Designing a helical minibinder against TuaG

The target is the teichuronic acid biosynthesis glycosyltransferase TuaG: MSINEALVSIVMPAYNCEKYVVEAINSILAQTYRNWELLVLDDGSKDNTLRIIEDFSQNDSRIKALPNGKNMGVSATRNRGIELASGEWIAFLDSDDMWEPEKLEKQFEIVDKEAAEFLFTGSSYINEEGEPYKGIFKVPEKITYKKLRNQNVISCSSVLVKRKYFEHIKMEKDKMHEDYAVWLRILKIGVTAFGVNEPLLIYRISRNSKSGNKIKTIKMTYKVFRFVGINPIGSAYFMMRHVIASVGKYKRIFE

The starting design is a three-helix minibinder of 63 residues: MTGEEFVREMVSALLEDARRYGLSREEVKEAFRLSAPFLVIVSDELDGEFLEAFERQAEEFIS

Structure prediction before any mutation:
């Protein structure tokens, strides 16, 4: 990477993540792209999370430990990180996820080739113990608003996006998938998002955690479509397409 | 377009997605079953004609 690399502000919300936050931060330290700042926003943790973050911050000036003082929730925490960001670019990484070392470098290759301003990647998956699942999530080379409505292929922890898009768009704290709503709003302007179809995000999931909350998750998806201005019938339609796609996604992951 | 025609197009699109993702008939039935509580939740926002048409199309496929 050249010395003229644009600064990336990496926003990491952290809450009671002492088990995982070291691996998450180390995956950023291992990036081949070097011109980043890491904003680790501690959302009122009660375990050793904040102490761990502060230790990293003392050892690398690019890492900033930023306590919220109380639990504000992931959307408010991400918004605060965006507000405090100095970089031309925003990236997100949840404190239980990791990046492959070339993630940012490969995304900036697409920036240079396509003049891309909103980027994402495919994913691999690990369980709570760090053991890999066999499946990966593949992503399209490009996606527009119309296609993103059918399936949210944009994982928040894979995103690299120009900070300017957050001047008027923020993660709303309503009971919906707030990141998906932001992606749809950005693409609705006419932006094309560009994917790197490699599993550059390592996403941590639990096989058991989601079956009891299916109605809540479906309702949150419906609310996203209503929020972005789609009528009730269209919103139900896109919600159901999302359900079908989710079944297919998890089938591939867990095989 | 009538409500029934619209619902038929919706169900057709859902089945096309299912084929693209490689879902079995039983997996598609499960996805419709997972969606049923949602339809109850949002029923106040949906026209009864559309809900009845959707239920008929889903029942026809599931049976």

The site is a mostly helical stretch near the target's C-terminus, from K214 to R252, with Q151 joining from a loop. It mixes hydrophobic and aromatic side chains, including I215, Y222, I233, Y237, M240 and I244, with basic ones such as K219, R226 and R241. The binder meets it mainly through its first two helices.

Every structure and binding effect here is computed, and none is measured. Each round makes one or two substitutions in the parent sequence, meaning the best design so far, and is compared with it.

Round 1. We begin with M10->H/Y21->F, both in the binder's first helix. M10 rests against the target's Y237, while Y21 hydrogen-bonds to the target's Q151 and lies against I244 and A245. As far as binding the target goes, the pair is predicted to be detrimental, and the parent stays. The variant has no reliably modelled binding position, so there are no new contacts to read. Histidine is more polar than methionine and phenylalanine lacks tyrosine's hydroxyl, but this round cannot separate the two effects.

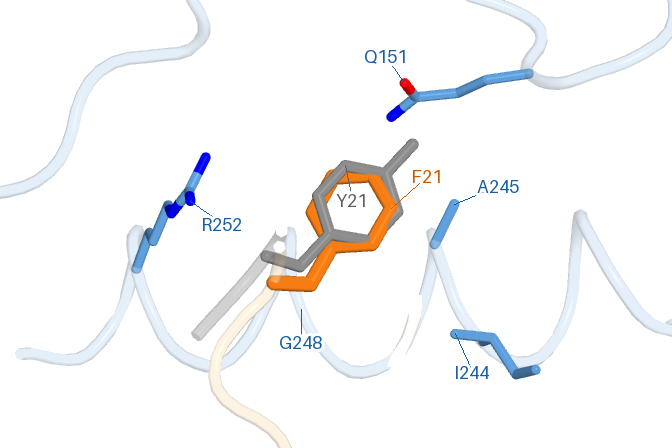
Y21->F near the target's Q151, I244 and A245, with the old side chain in gray, the new one in orange and target residues in blue. Throughout, dashed lines are the polar contacts of just the one model drawn; some don't hold up in repeat predictions, and the text doesn't count them.

Round 2. M10->Y/F38->W changes the methionine beside the target's Y237 and a second-helix phenylalanine that sits against the target's I218, Y222 and M239. In terms of predicted binding, this makes the binder inferior to the parent sequence, and both substitutions are dropped. Again the model cannot place the binder with confidence. Both new side chains are bulkier, so crowding is plausible, though either could be responsible.

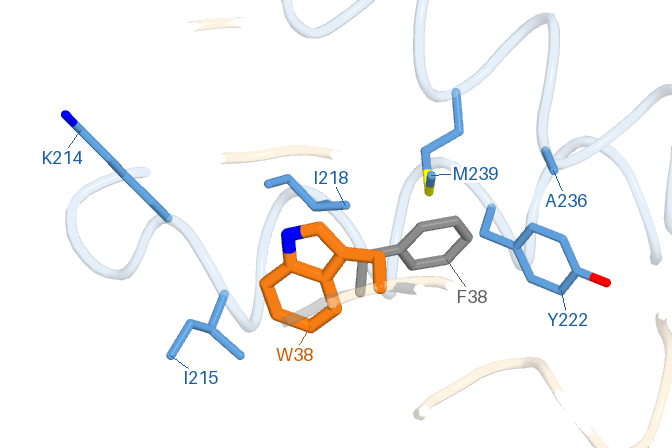
F38->W among the target's I215, I218, Y222 and M239.

Round 3. Y21->F/E27->K removes the hydroxyl that bonds to the target's Q151 and reverses a charge in the second helix. The binder's E27 touches the target's V247 and forms a salt bridge with K251. The variant is predicted to show weaker binding than the parent sequence, which we keep. No trustworthy complex emerges. A lysine here would face another lysine, so repulsion is a reasonable suspect, but it is not tested alone.

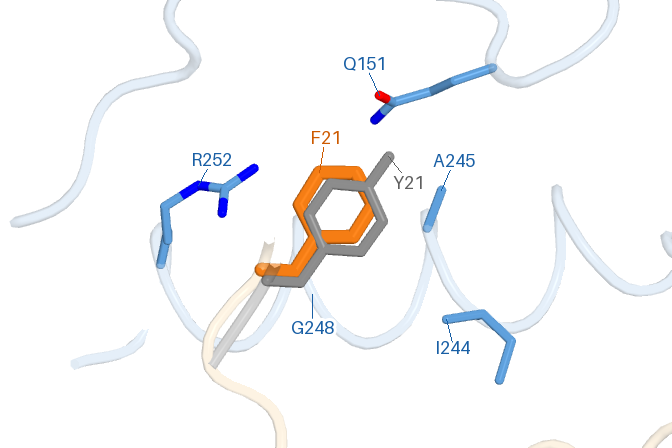
Y21->F with the target's Q151, I244, A245 and G248.

Round 4. F38->L/F54->Y alters two aromatic residues. F38 contacts the target's I218, Y222 and M239, and F54, in the third helix, contacts M240. For binding, the pair is computed to be neutral, so the parent is unchanged. L38 keeps I218 and M239 but no longer reaches Y222, Y54 only grazes M240, and the binder's L34 loses the target's K214. The contacts alone do not explain why this thinner packing costs so little.

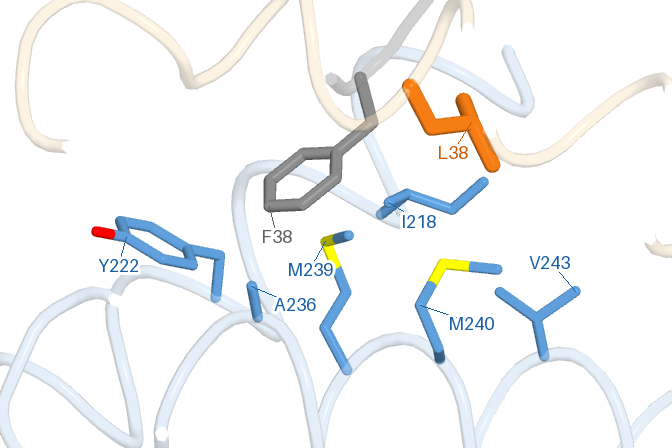
F38->L beside the target's I218, Y222, M239 and M240.

Round 5. Next is Y21->W/S35->V. Y21 has its hydrogen bond to the target's Q151 and its contacts with I244 and A245, while the small S35 in the second helix touches the target's M240. The modelled binding is on par with the parent sequence, and neither substitution is kept. W21 spreads across Q151, A245, G248, K249 and R252, and V35 reaches M239 and V243 as well as M240. The extra packing may just offset the lost hydrogen bond. More contact does not automatically mean a better design.

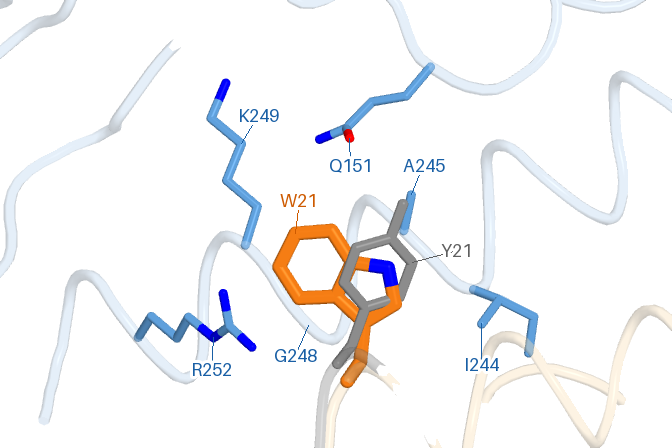
Y21->W near the target's Q151, A245, G248, K249 and R252.

Round 6. Y21->F now appears alone, taking the hydroxyl off the ring that touches the target's Q151, I244 and A245. The variant is expected to bind about as well as the parent sequence, which remains in place. F21 keeps only A245, while the binder's L14 picks up I244. The hydrogen bond to Q151 therefore looks dispensable. That shifts suspicion in rounds 1 and 3 toward the accompanying substitutions, M10->H and E27->K.

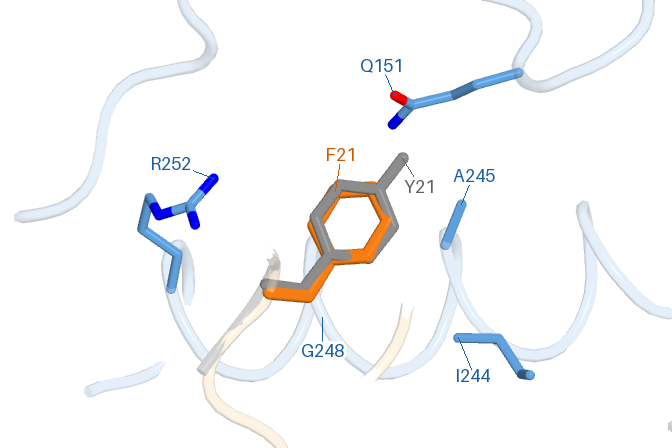
Y21->F shown with the target's Q151, I244 and A245.

Round 7. A13->V/Y21->F combines the same ring change with a larger side chain in the first helix, where A13 touches the target's Y237. As far as binding goes, the pair is predicted to be beneficial, and it becomes the parent sequence. V13 contacts both Y237 and R241, F21 rests on A245, and the binder's L14 again gains I244. Since Y21->F alone is neutral, valine is the likely source of the gain, at least in this pairing. Its branched side chain probably fills space between the tyrosine ring and the arginine that alanine leaves open.

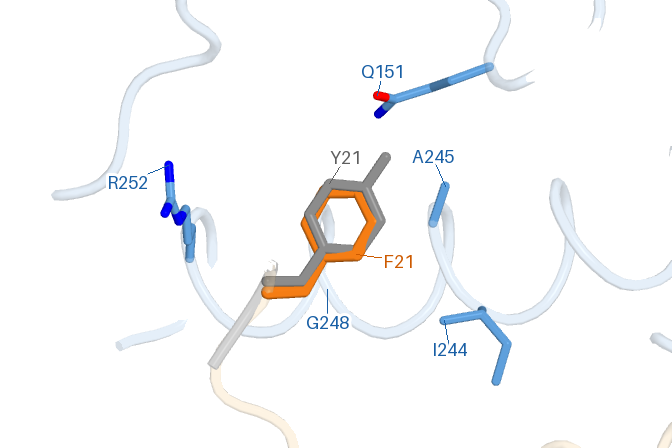
Y21->F next to the target's Q151, I244, A245 and R252.

Round 8. S35->I/I41->E changes two positions in the second helix. S35 touches the target's M240, and in the current parent I41 only brushes the target's I215. In terms of modelled binding, the pair makes the binder superior to the parent sequence, and both substitutions carry forward. I35 lies against M240 and V243, E41 forms a salt bridge with K219, and the binder's M10 now reaches M240 too. Each suits its surroundings, with a hydrophobic side chain on a hydrophobic patch and an acid beside a lysine. Neither is tested alone, so the credit stays with the pair.

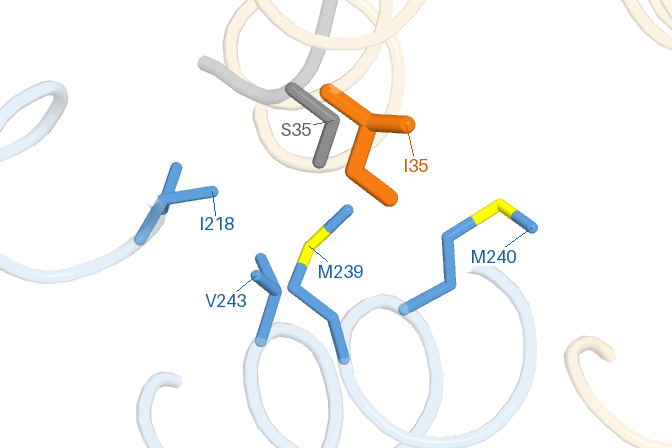
S35->I beside the target's M239, M240 and V243.

Round 9. L14->R puts a long, charged side chain in the first helix, where leucine nestles against the target's M240, R241 and I244. The variant is predicted to bind much more weakly than the parent sequence and is discarded. The model finds no convincing way to seat it. Arginine would probably bury a positive charge among hydrophobic groups, right next to the target's own R241, while giving up the leucine's fit.

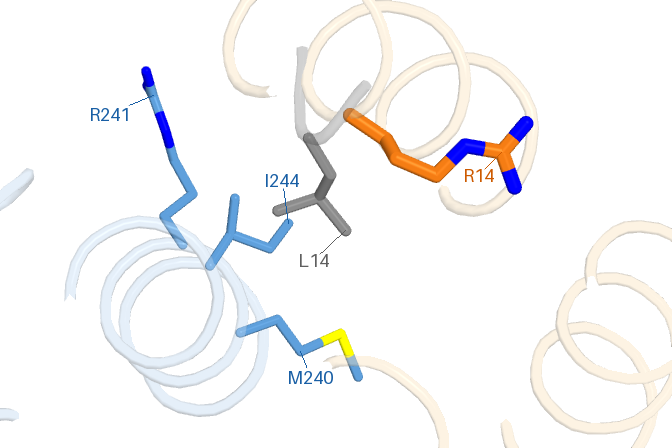
L14->R facing the target's M240, R241 and I244.

Round 10. P37->E replaces a proline within the second helix that has no consistent target contact in the current parent. For binding the target, the substitution is computed to be beneficial, giving us a new parent sequence. E37 lies against the target's I215. Elsewhere, the binder's E27 gains contact with V247, L39 with M240 and E45 with Y222. Proline interrupts a helix's backbone hydrogen bonds, so replacing it may let the whole helix settle better. Glutamate also suits a basic neighborhood, although it forms no salt bridge here.

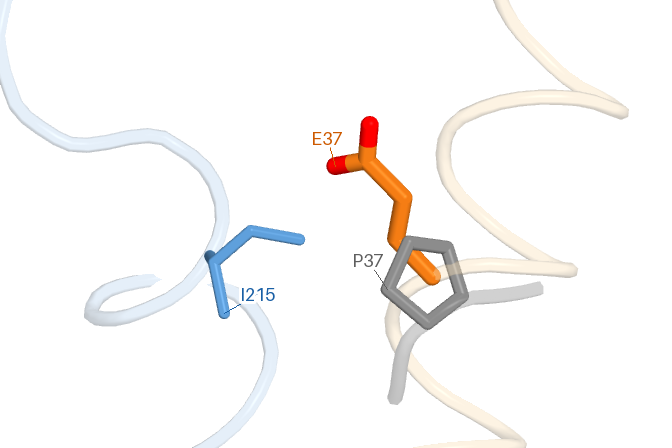
P37->E beside the target's I215.

Round 11. M10->H is tried alone, at a methionine that now spans the target's Y237 and M240. In terms of expected binding, it leaves the binder inferior to the parent sequence, so methionine stays. H10 keeps Y237 but misses M240. The binder's V13 also loses Y237, and its L39 loses M240. A flexible, nonpolar chain seems to fit this spot better than a rigid polar ring, a reading that also agrees with the tyrosine tried in round 2.

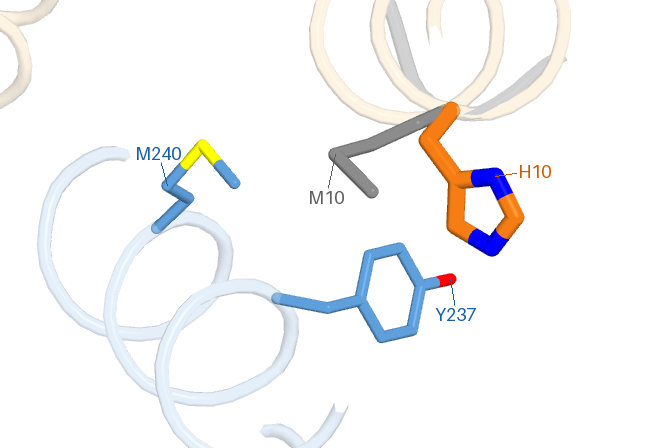
M10->H with the target's Y237 and M240.

Round 12. M10->H/S24->T changes the methionine on the target's Y237 and M240 along with a loop serine that makes no lasting target contact. The variant is expected to show weaker binding than the parent sequence and is set aside. T24 skims the target's R252 and the binder's L46 gains A236, but the losses at binder positions 10, 13 and 39 recur. Those small additions apparently cannot make up for the histidine.

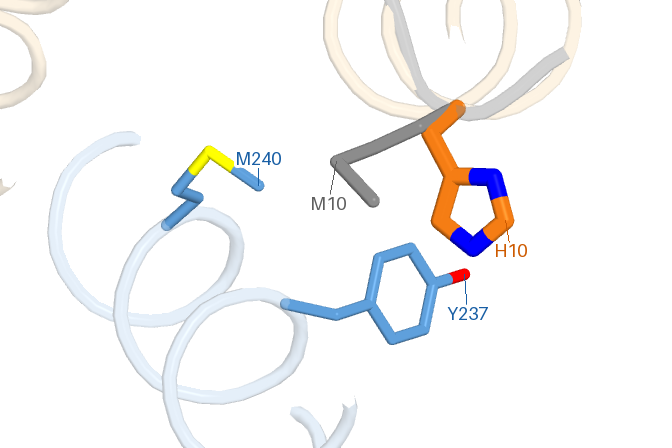
M10->H near the target's Y237 and M240.

Round 13. K29->V swaps a lysine in the second helix that has no regular contact with the target. As far as predicted binding goes, it is neutral, and the parent is retained. Valine does not engage the target either. The position seems to lie outside the interface, where losing a positive charge matters little.

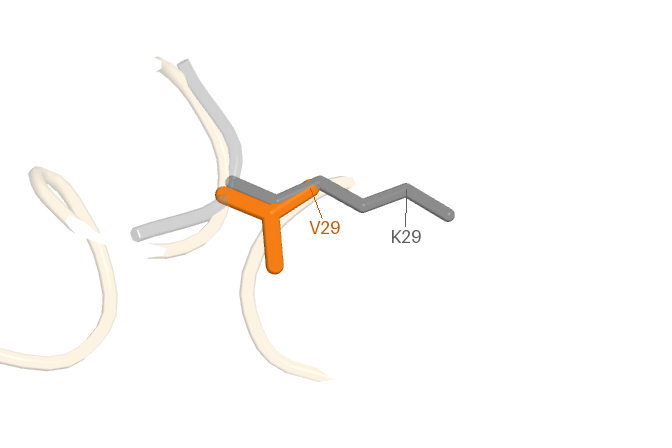
K29->V, with no target residue close enough to draw.

Round 14. M10->H/V42->I pairs the change beside the target's Y237 and M240 with a slightly larger residue in the second helix, where V42 touches the target's Y222. The modelled binding is inferior to that of the parent sequence, so neither is adopted. I42 simply keeps Y222, while H10 misses M240 and the binder's V13 and L39 lose their contacts with Y237 and M240. This matches round 11, so histidine probably accounts for the result.

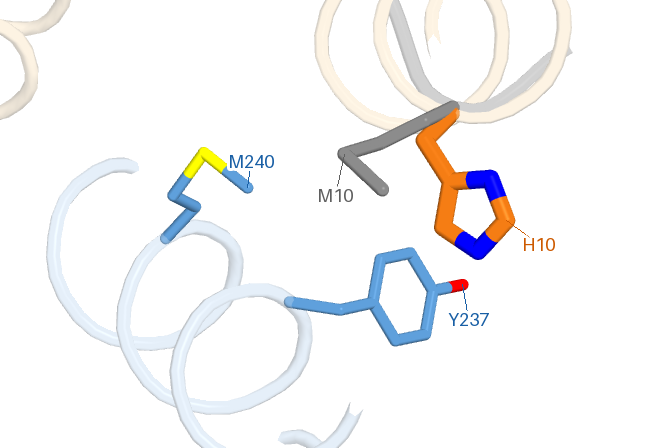
M10->H alongside the target's Y237 and M240.

Round 15. A36->L enlarges a second-helix alanine that makes no stable contact with the target. The variant is predicted to bind on par with the parent sequence, and alanine stays. L36 finds no target partner, although the binder's L23 picks up I244. Added hydrophobic bulk seems to offer little when it does not reach the target.

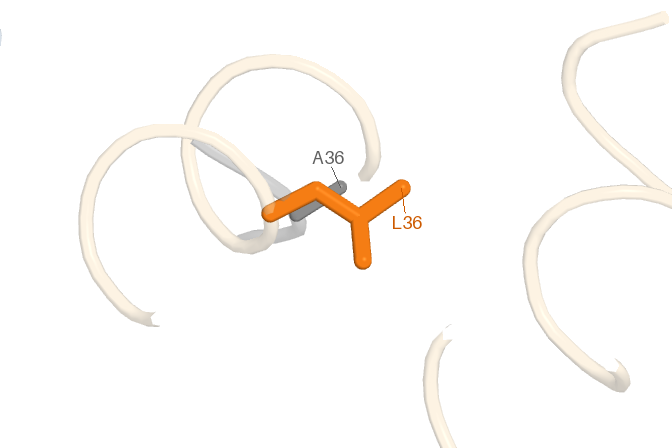
A36->L, with no target residue near enough to show.

Round 16. M10->H/L14->V alters neighboring turns of the first helix. M10 covers the target's Y237 and M240, and L14 covers M240, R241 and I244. The pair is predicted to be strongly detrimental to binding and is dropped. H10 holds only Y237 and V14 only I244. The binder's L39 also lets go of M240 and its E27 of V247, though L23 gains I244. The decline is larger than with M10->H alone, which suggests that valine is too short to do the leucine's job. With round 9, this points to a need for both reach and nonpolar character at position 14.

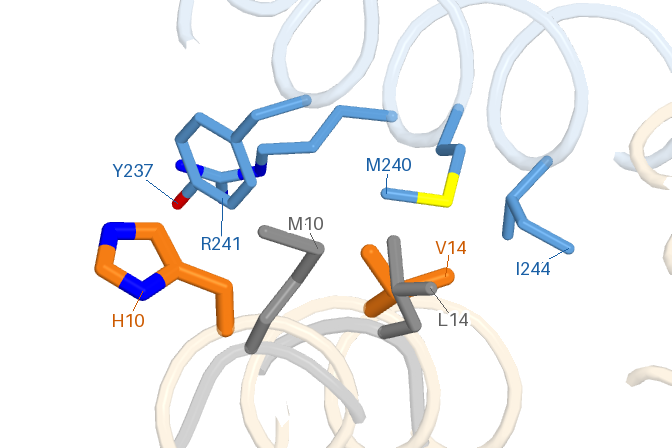
L14->V and M10->H against the target's Y237, M240, R241 and I244.

Round 17. V42->I, on its own, adds one carbon to the side chain resting on the target's Y222. In terms of computed binding, it leaves the binder level with the parent sequence, so valine stays. Isoleucine touches the same tyrosine and nothing new. Either branched residue appears adequate, which supports attributing round 14 to the histidine.

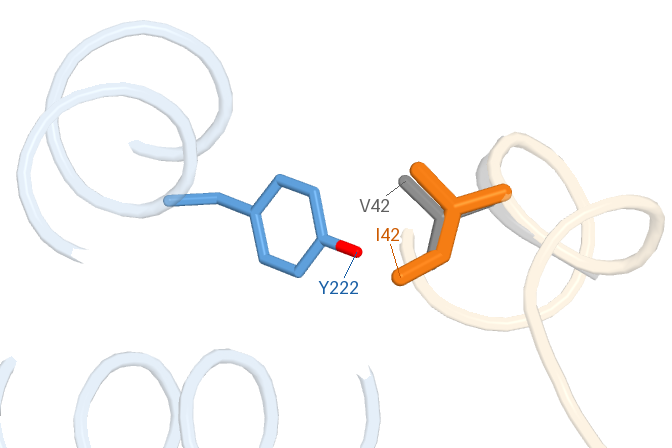
V42->I beside the target's Y222.

Round 18. M10->H/E16->R combines the change at the target's Y237 and M240 with a charge reversal at E16, a first-helix residue with no persistent target contact. The variant is expected to bind more weakly than the parent sequence and is not kept. R16 makes no steady contact either. The binder's L34 gains the target's I218, but the familiar losses at positions 10, 13 and 39 return, again implicating histidine.

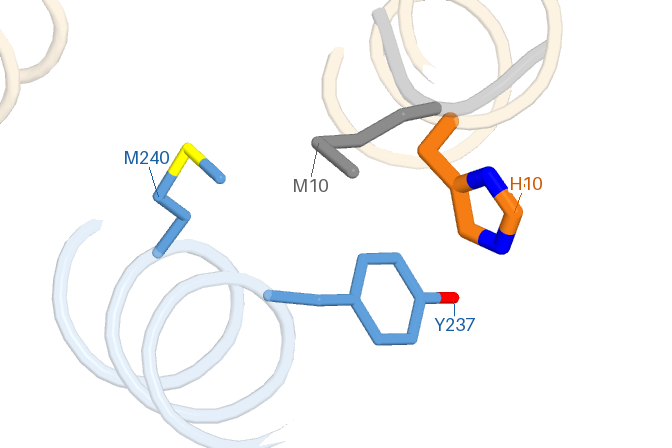
M10->H shown with the target's Y237 and M240.

The best design overall comes from round 10 and carries A13->V/Y21->F/S35->I/P37->E/I41->E. It is predicted to bind far better than the starting design, with a confidently modelled interface.

Its sequence is: MTGEEFVREMVSVLLEDARRFGLSREEVKEAFRLIAEFLVEVSDELDGEFLEAFERQAEEFIS

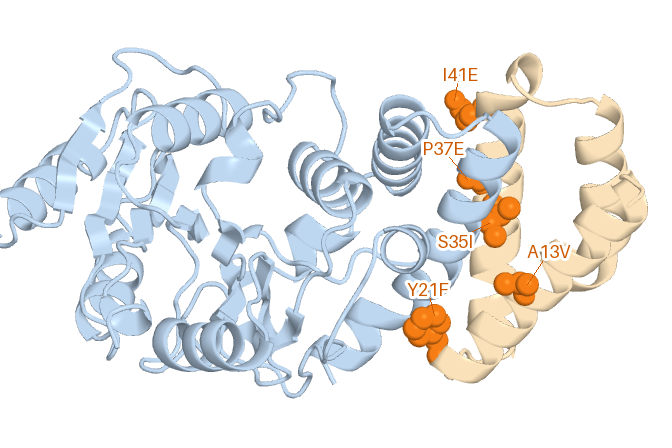
The final complex, with the target in pale blue, the binder in pale orange and side chains that differ from the start as orange spheres.

For this target, the predictions favor a hydrophobic center built around the target's M240, which the binder's M10, L14, I35, L39, F50 and F54 all touch. Methionine at 10 and leucine at 14 are preferred over every replacement tried. Valine suits position 13, against the target's Y237 and R241, and isoleucine at 35 reaches V243. Further along, the binder's F38 and V42 cover the target's Y222, and F6 and L46 cover I233. Positions 21, 38 and 42 appear to allow some variation among hydrophobic or aromatic residues.

Around that center, the predictions favor acids facing the target's basic residues: the binder's D17 with R241, E30 with K214, E41 with K219 and E45 with R226. They also prefer glutamate to proline at 37. They argue against histidine at 10, a charged or shortened side chain at 14 and, less certainly, lysine at 27 or the combination of bulky rings at 10 and 38. Hydrophobic substitutions at 29 and 36, which do not reach the target, bring no predicted gain.